# Designing a minibinder against a bacterial DUF4143 domain-containing protein

Target, a DUF4143 domain-containing protein: MDTLVGFMLEPWRESKKRKAIATGKFYFFDPGVVNFLAGIRVVDRHSNHFGNYFETLIGHELRAYLSYSRTFDDLTFWRTDTGFEVDYLVGNHTAIEVKSKSHVTKDDLKGLMALGEEGVFKHFIMVSHDEVEKNDSGIHIIHWSTFLKRLWEKGLGE

Starting binder: QEFNGEERKIFKELASILKPRLIFLRKKGFPGEAFEQLGEFVKYNFPDDEEIQRLFKKVLKAKNFEEFVKRLKKAFKKIFQ

Predicted complex (target, then binder):
């Protein structure tokens, strides 16, 4: 249930091959989402705050898309007791990892690859600042702005 | 305060996401939400730019989806030139 100050991102509960963390993540609702998306003046331009906001931005846009599109897929996350993590899972079909990095390395893909072993998800996306769009090991690596633009233009493909 | 080159790039990237979002909202039957978000964007980022405000005022006056999309694309093109 959403609150005036945020929402809870629930863990994905169908992990069978790895023990998943069952504790949810709380995301503060940003009461100026439209203003923040269009005006960076409310974000500290000289700190890591955009990096931290970066993951939250993707989550807020995904949640808004799922709500307005009326697809009703759950939005969840995955984190194992061994440290594998995927930031956003849409239903049981699309897994999205977010890294605030200019160059994606193979190590950055390890969470998505580990999730792939569960055999449930069909689409694996790495969202970053890396400007080179490509597929690596079955994972679609895409720039964050291109990802969000296509989200609103084309959806998630399911 | 003036944005540096990197900050302007980030602003343009964020703004480029708003356009397809507004088109989506209007298409899906949320015209009031689309107008509210557009109004907030213009008010916050272009309070003193008369040309930009005029262009977006025309967007708000669009009577159908096709006219809304056409006017919205024109206004955003001006922002990105």
């Amino acid at each position: 249930m959403d609150t005036l100050v945020g929402f809870m991102l629930e863990p994905w509960r169908e992990s069978k091959k790895r023990k998943a963390i069952a504790t949810g993540k709380f995301y503060f609702f940003d009461p100026g989402v439209v203003n923040f998306l269009a005006g960076i003046r409310v974000v500290d331009r000289h700190s890591n705050h955009f990096g931290n906001y970066f993951e939250t931005l993707i989550g807020h846009e995904l949640r808004a898309y799922l709500s307005y599109s009326r697809t009703f897929d759950d939005l969840t996350f995955w984190r194992t007791d061994t440290g594998f993590e995927v930031d956003y899972l849409v239903g049981n079909h699309t897994a999205i990892e977010v890294k605030s990095k200019s160059h994606v390395t193979k190590d950055d893909l390890k969470g998505l690859m580990a999730l792939g072993e569960e055999g449930v998800f069909k689409h694996f996306i790495m969202v970053s600042h890396d400007e080179v769009e490509k597929n690596d090991s079955g994972i679609h690596i895409i720039h964050w702005s291109t990802f969000l633009k296509r989200l609103w233009e084309k959806g998630l493909g399911e | 305060q003036e944005f540096n080159g990197e900050e302007r790039k980030i602003f343009k990237e964020l703004a480029s996401i708003l356009k397809p979002r507004l088109i989506f909202l209007r298409k899906k039957g949320f015209p009031g939400e689309a107008f509210e978000q557009l109004g907030e964007f213009v008010k916050y980022n272009f309070p003193d730019d008369e040309e930009i405000q005029r262009l977006f005022k025309k967007v708000l006056k669009a009577k159908n989806f096709e006219e809304f999309v056409k006017r919205l694309k024109k206004a955003f093109k001006k922002i990105f030139q």

All structures and binding changes described here were predicted computationally, and none was confirmed by measurement.

## Step 1

F3I/L14I/Q37M was examined against the baseline, the best design so far and here the starting binder. Predicted binding was greatly diminished. The binder's loop residue F3 had rested against target R41 and R45, contacts that isoleucine lost. In the binder's first helix, position 14 traded target W144 for F36 and L37, while in the second, position 37 stopped grazing target Y68. The substitutions were discarded.

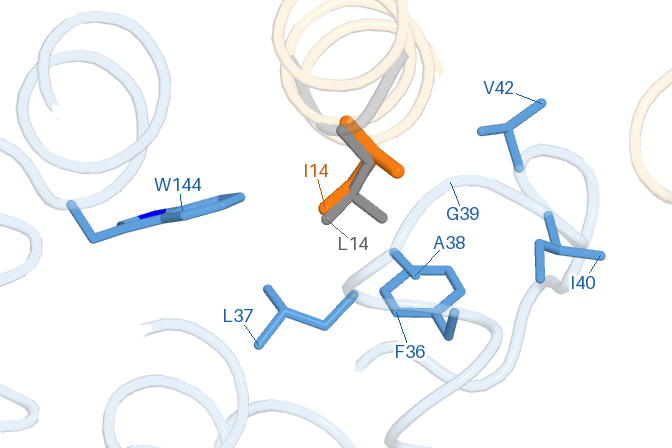
L14I near target F36, L37 and W144, with the old side chain gray, the new one orange and target residues blue. Dashes in these pictures mark polar contacts in a single prediction; some don't hold up in repeat predictions, and the text doesn't count them.

## Step 2

The binder with Q1G/F11A/Q37E was a far weaker predicted hit and could not be placed reliably on the target. Binder Q1 and Q37 had only brushed target R41 and Y68, and F11 had no lasting contact. Shrinking F11 may have loosened the binder's own fold.

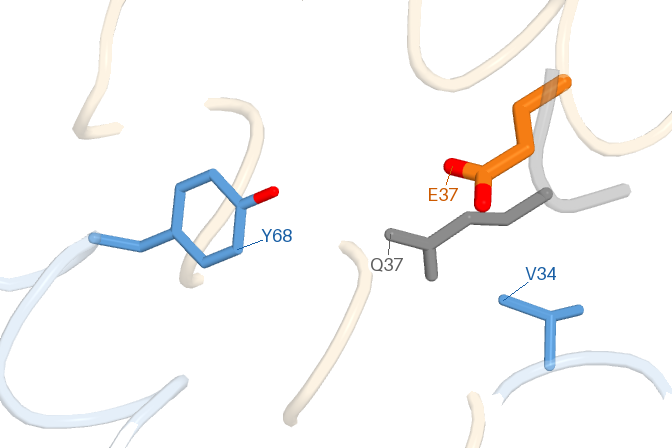
Q37E overlaid on the earlier pose, with target V34 and Y68.

## Step 3

Due to E2P/F3L/Y44R, the modelled interaction was severely undermined, leaving no dependable pose. Binder E2 had been free of the target, but F3 and Y44, on the second helix, both lay against target R41. An arginine at 44 could have repelled that positive side chain.

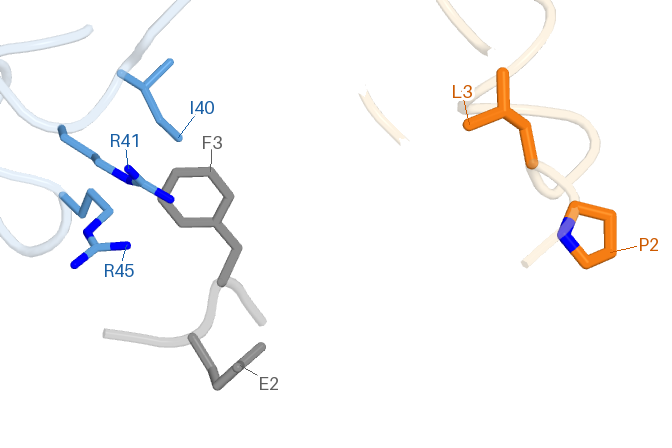
F3L and E2P overlaid on the earlier pose, with target R41 and R45.

## Step 4

Following L18V/E40S/Y44H, predicted binding was sharply reduced and the binder's position became uncertain. Its L18 and E40 had only skimmed target A38 and V34. Y44 had the firmer contact, with target R41, and histidine would offer a smaller ring there.

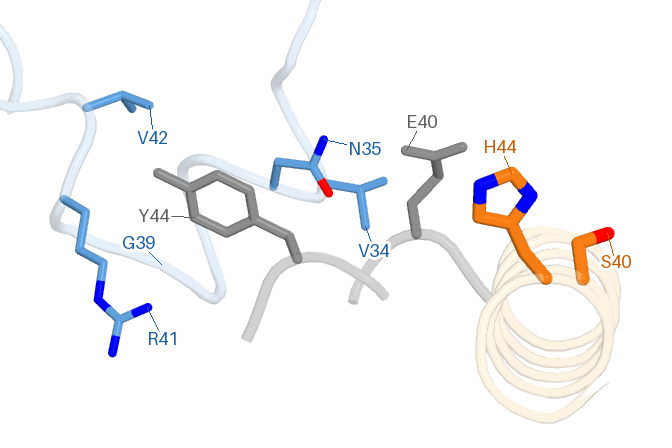
Y44H and E40S overlaid on the earlier pose, with target V34 and R41.

## Step 5

For F3L/E40Q/Y44E, predicted affinity was badly compromised, with no trustworthy complex. Glutamate at binder position 44 might have paired with target R41, yet the variant fared poorly, as the arginine one had. Charge alone therefore seemed an inadequate explanation.

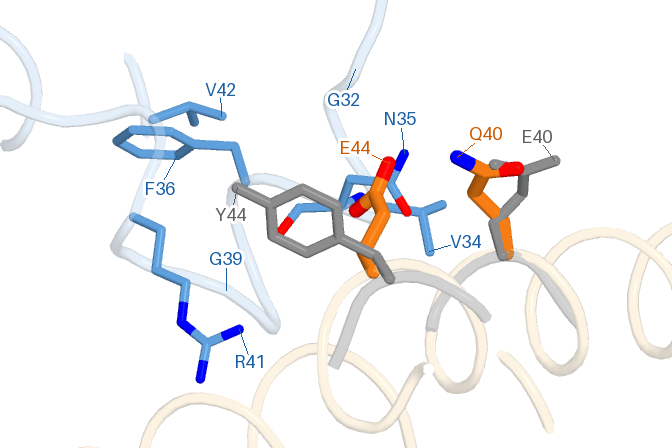
Y44E and E40Q overlaid on the earlier pose, with target V34 and R41.

## Step 6

Next came F11L/R21S/F41N, which greatly diminished predicted binding and gave no clear pose. On the binder's first helix, R21 had formed a salt bridge with target E61 and leaned against W152. Serine is uncharged and probably too short for either role. Binder F11 and F41 had no stable target contacts, though replacing them may have disturbed the fold.

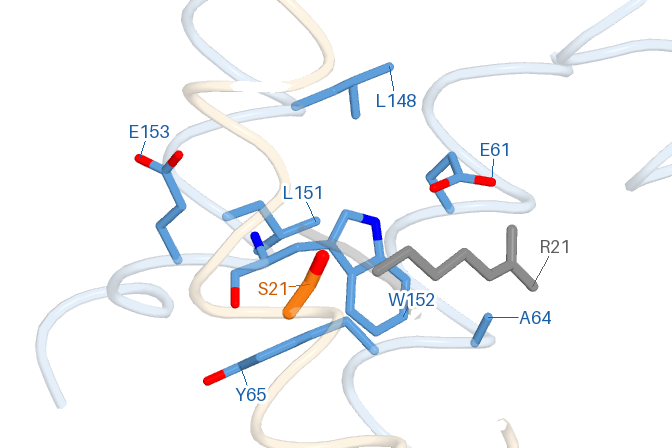
R21S overlaid on the earlier pose, with target E61 and W152.

## Step 7

The binder with F11Y/L18M/Y44L was a much weaker predicted hit, without a settled binding mode. Every replacement of binder Y44, whether charged, aromatic or aliphatic, had now accompanied a large loss. This suggested that tyrosine mattered beside target R41, although it was never changed alone.

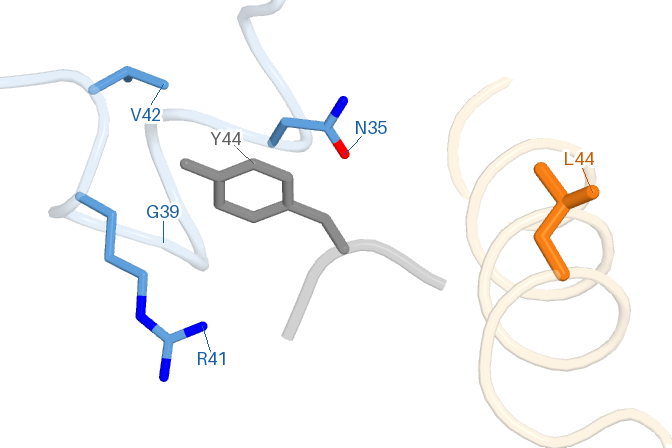
Y44L overlaid on the earlier pose, with target G39 and R41.

## Step 8

Due to E13K/I17L/Q37K, the computed interaction was heavily undermined, and no reliable complex emerged. Binder E13 and I17, a helical turn apart, had both covered target W144 and S145, with I17 also reaching L148. Reversing the charge at 13 or moving the side-chain branch at 17 could have spoiled this fit. The starting binder remained the baseline.

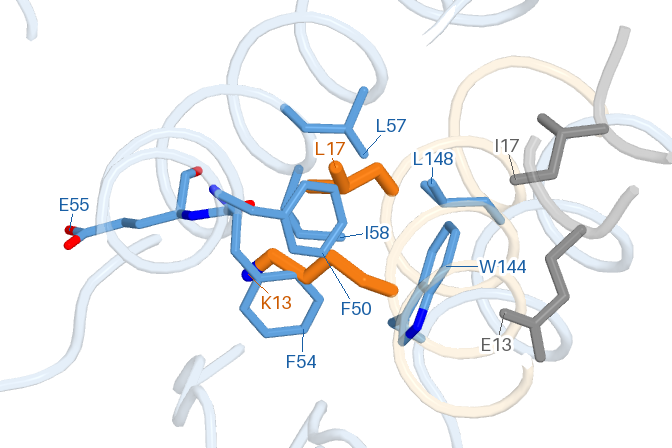
I17L and E13K overlaid on the earlier pose, with target L57, W144 and L148.

## Step 9

Following F3L/P20A/F30Y, predicted binding was enhanced, and this design became the baseline. In the loop after the binder's first helix, F30 had lain against target Y68 and R70. Tyrosine kept the ring against Y68 and added hydrogen bonds to the Y68 backbone and to R70, as its hydroxyl would allow.

Binder A20 touched target K149, W152 and E153 more lightly than proline had, but alanine generally suits a helix better. L3 lost the contacts with target R41 and R45, suggesting that F3 was dispensable. No substitution could be credited alone.

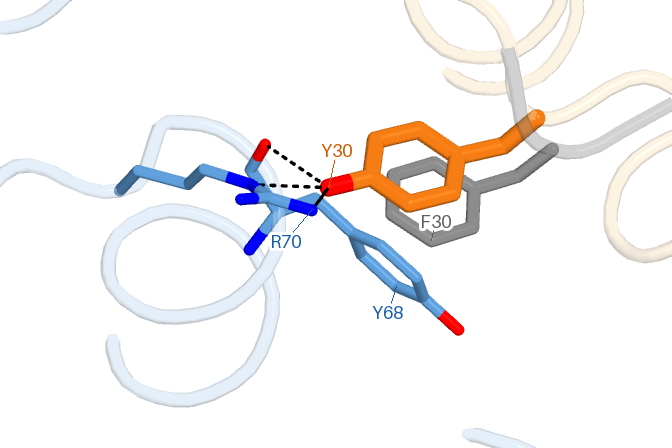
F30Y with target Y68 and R70.

## Step 10

For L14I/R21K/L38F, predicted affinity was essentially unaltered, so the baseline stayed. Binder K21 preserved the salt bridge to target E61 and the contact with W152. I14 kept target W144 and added V33 and F36, while position 38 remained off the interface. Other contacts appeared too, including binder I17 with target V33 and K149, without evident benefit.

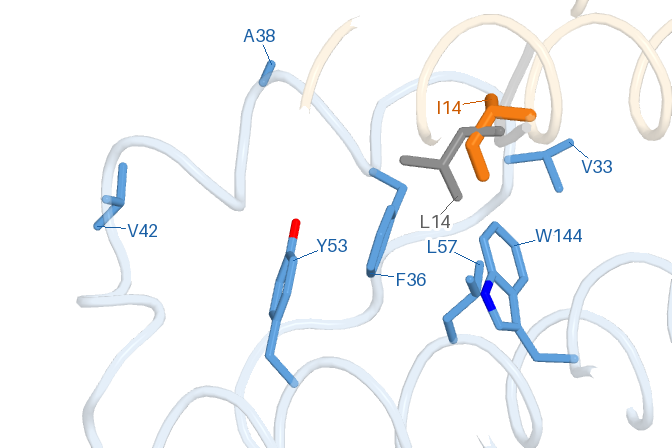
L14I with target V33, F36 and W144.

## Step 11

Here S16D/L25F/E36N was examined. Predicted binding was diminished, and the variant was dropped. Binder F25 retained leucine's contact with target Y68 and also reached W152. D16 lost serine's light touch on target K149 despite its complementary charge, and position 36 stayed clear of the target. The contacts did not readily explain the decline.

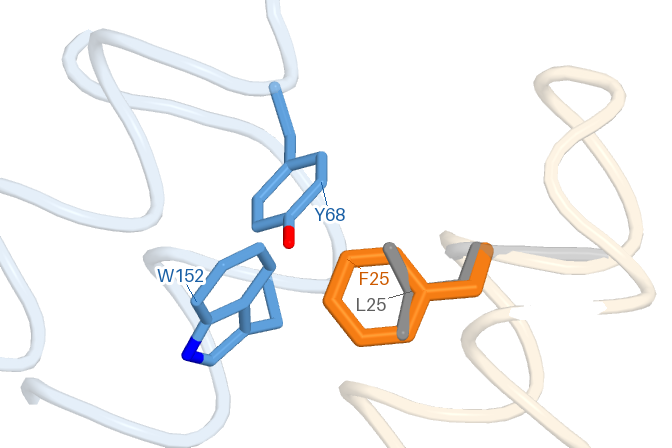
L25F with target Y68 and W152.

## Step 12

The binder with Q1F/R21I/L25V was a far weaker predicted hit and lacked a credible pose. Isoleucine at binder position 21 could not form a salt bridge with target E61, and the shorter V25 may have fallen short of target Y68. Binder Q1 had no persistent contact to lose.

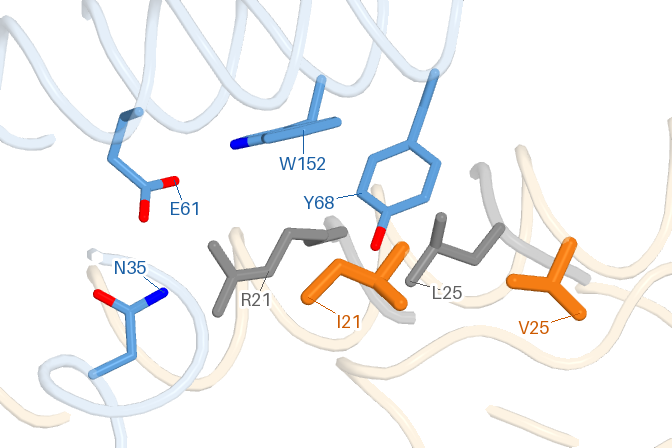
R21I and L25V overlaid on the earlier pose, with target E61, Y68 and W152.

## Step 13

Due to R21E/L25T/F41V, the modelled interaction was strongly undermined and the placement became unreliable. In the baseline pose, binder E21 would face the like charge of target E61, and T25 would offer target Y68 less hydrophobic surface. Either could have contributed, as could shrinking binder F41.

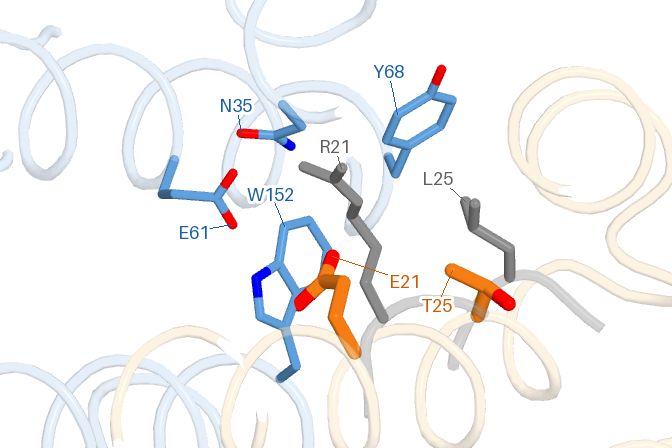
R21E and L25T overlaid on the earlier pose, with target E61, Y68 and W152.

## Step 14

Following I10V/E13Q/R21K, predicted binding was about the same, although the pose shifted. Binder V10 lost isoleucine's contact with target W144, while Q13 still covered W144 and S145, so a negative charge at 13 seemed unnecessary. Binder K21 again engaged target E61 and W152. The baseline was retained.

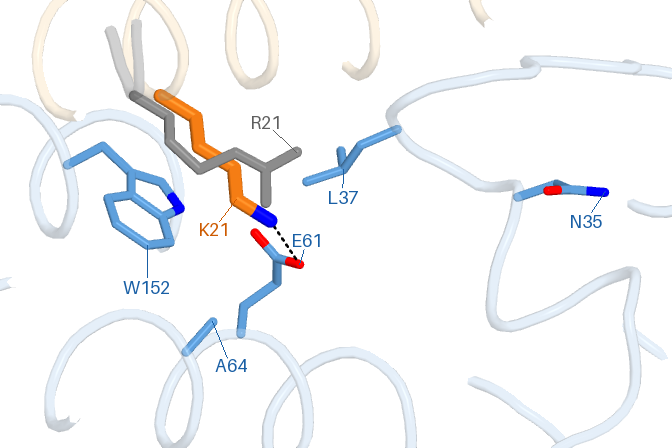
R21K with target E61, A64 and W152.

## Step 15

For S16W/R21W/E33I, predicted affinity was severely compromised, and no convincing complex formed. Binder W21 lacked the charge to pair with target E61. On the second helix, I33 could not supply the side-chain hydrogen bonding of E33, which had bonded to target Y68. Binder W16 may also have crowded target K149.

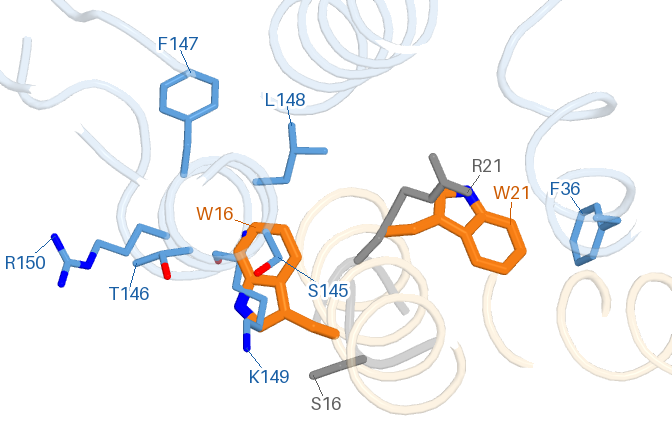
R21W and S16W overlaid on the earlier pose, with target S145, L148 and K149.

## Step 16

Here E7Y/F24V/Y30L was examined. Predicted binding was greatly diminished, and the pose was uncertain. Binder F24 had nestled among target Y65, Y68, S69 and W152, a largely aromatic site that valine would probably underfill. Leucine at binder position 30 removed the ring and hydroxyl facing target Y68 and R70, whereas E7 had no lasting contact.

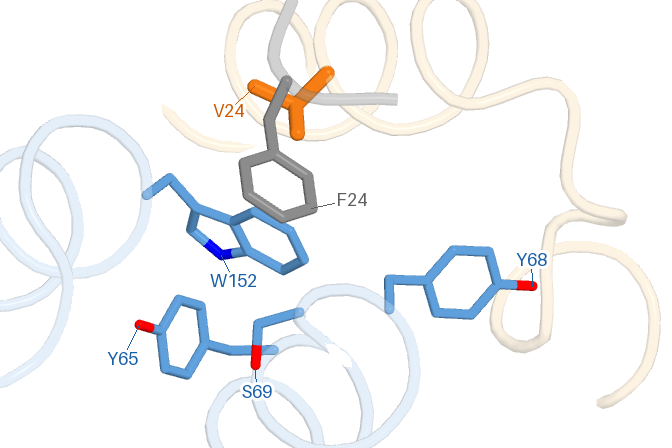
F24V with target Y65, Y68, S69 and W152.

## Step 17

The binder with L14Y/L18H/L25F was a much weaker predicted hit, and its pose moved. Binder Y14 touched target V33 instead of W144, perhaps because the ring was too bulky for leucine's place. H18 made no stable contact. F25 again reached target Y68 and W152, and again the variant was set aside.

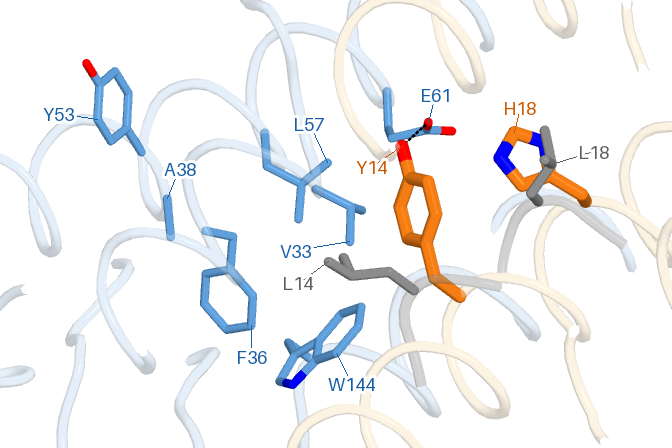
L14Y and L18H with target V33, F36 and W144.

## Step 18

Due to K9E/R21K/N45Y, the predicted interaction was reinforced, and all three substitutions were carried forward. On the binder's second helix, N45 had merely grazed target F36. Tyrosine hydrogen-bonded to the backbone of target V34 and lay against L37, which binder E7 and I10 now also reached.

Binder E9 gave up lysine's salt bridge with target E131, while K21 kept the one with E61. Since earlier R21K variants had been neutral, Y45 was a plausible source of the gain, though it was not isolated.

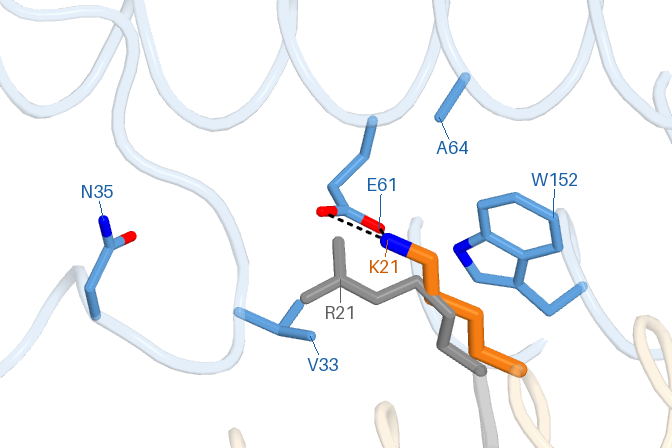
R21K with target E61, A64 and W152.

## The resulting design

The best design carried F3L/K9E/P20A/R21K/F30Y/N45Y. It had a confidently modelled interface and was predicted to bind far better than the starting binder.

Final binder: QELNGEEREIFKELASILKAKLIFLRKKGYPGEAFEQLGEFVKYYFPDDEEIQRLFKKVLKAKNFEEFVKRLKKAFKKIFQ

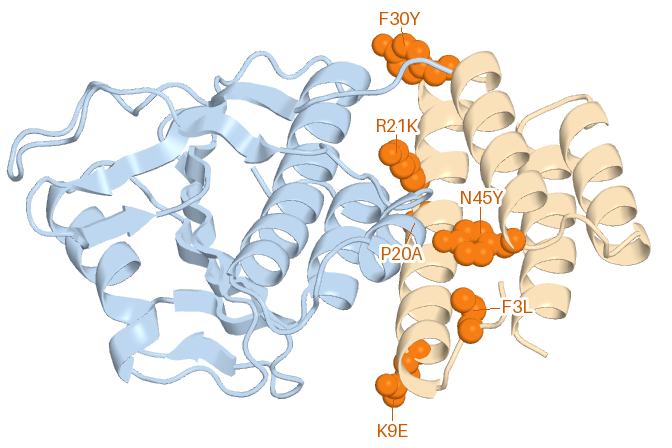
The final complex, with the target pale blue, the binder pale orange and side chains differing from the start as orange spheres.

## What this target wants from a binder

The predictions favored a first helix presenting aliphatic side chains at binder positions 10, 14 and 17 to the hydrophobic surface of target V33, F36, L37, W144 and L148. Glutamate or glutamine served at 13, beside target W144 and S145. Further along, they favored lysine or arginine at 21 for target E61 and W152, phenylalanine at 24 among target Y65, Y68 and W152, and leucine at 25 against target Y68.

Beyond that helix, they favored tyrosine at 30 and glutamate at 33 beside target Y68, although the final model showed only packing there. They also favored tyrosines at 44 and 45: Y44 finished against target A38, and Y45 combined packing against L37 with a hydrogen bond to the V34 backbone.

The changes to avoid, all inferred from combined substitutions, were removing the positive charge at 21, shrinking F24, replacing L25 or Y44, and placing a bulky ring at 14. Variants altering binder F11 or F41 also fared poorly in the predictions, so residues away from the interface deserved care too.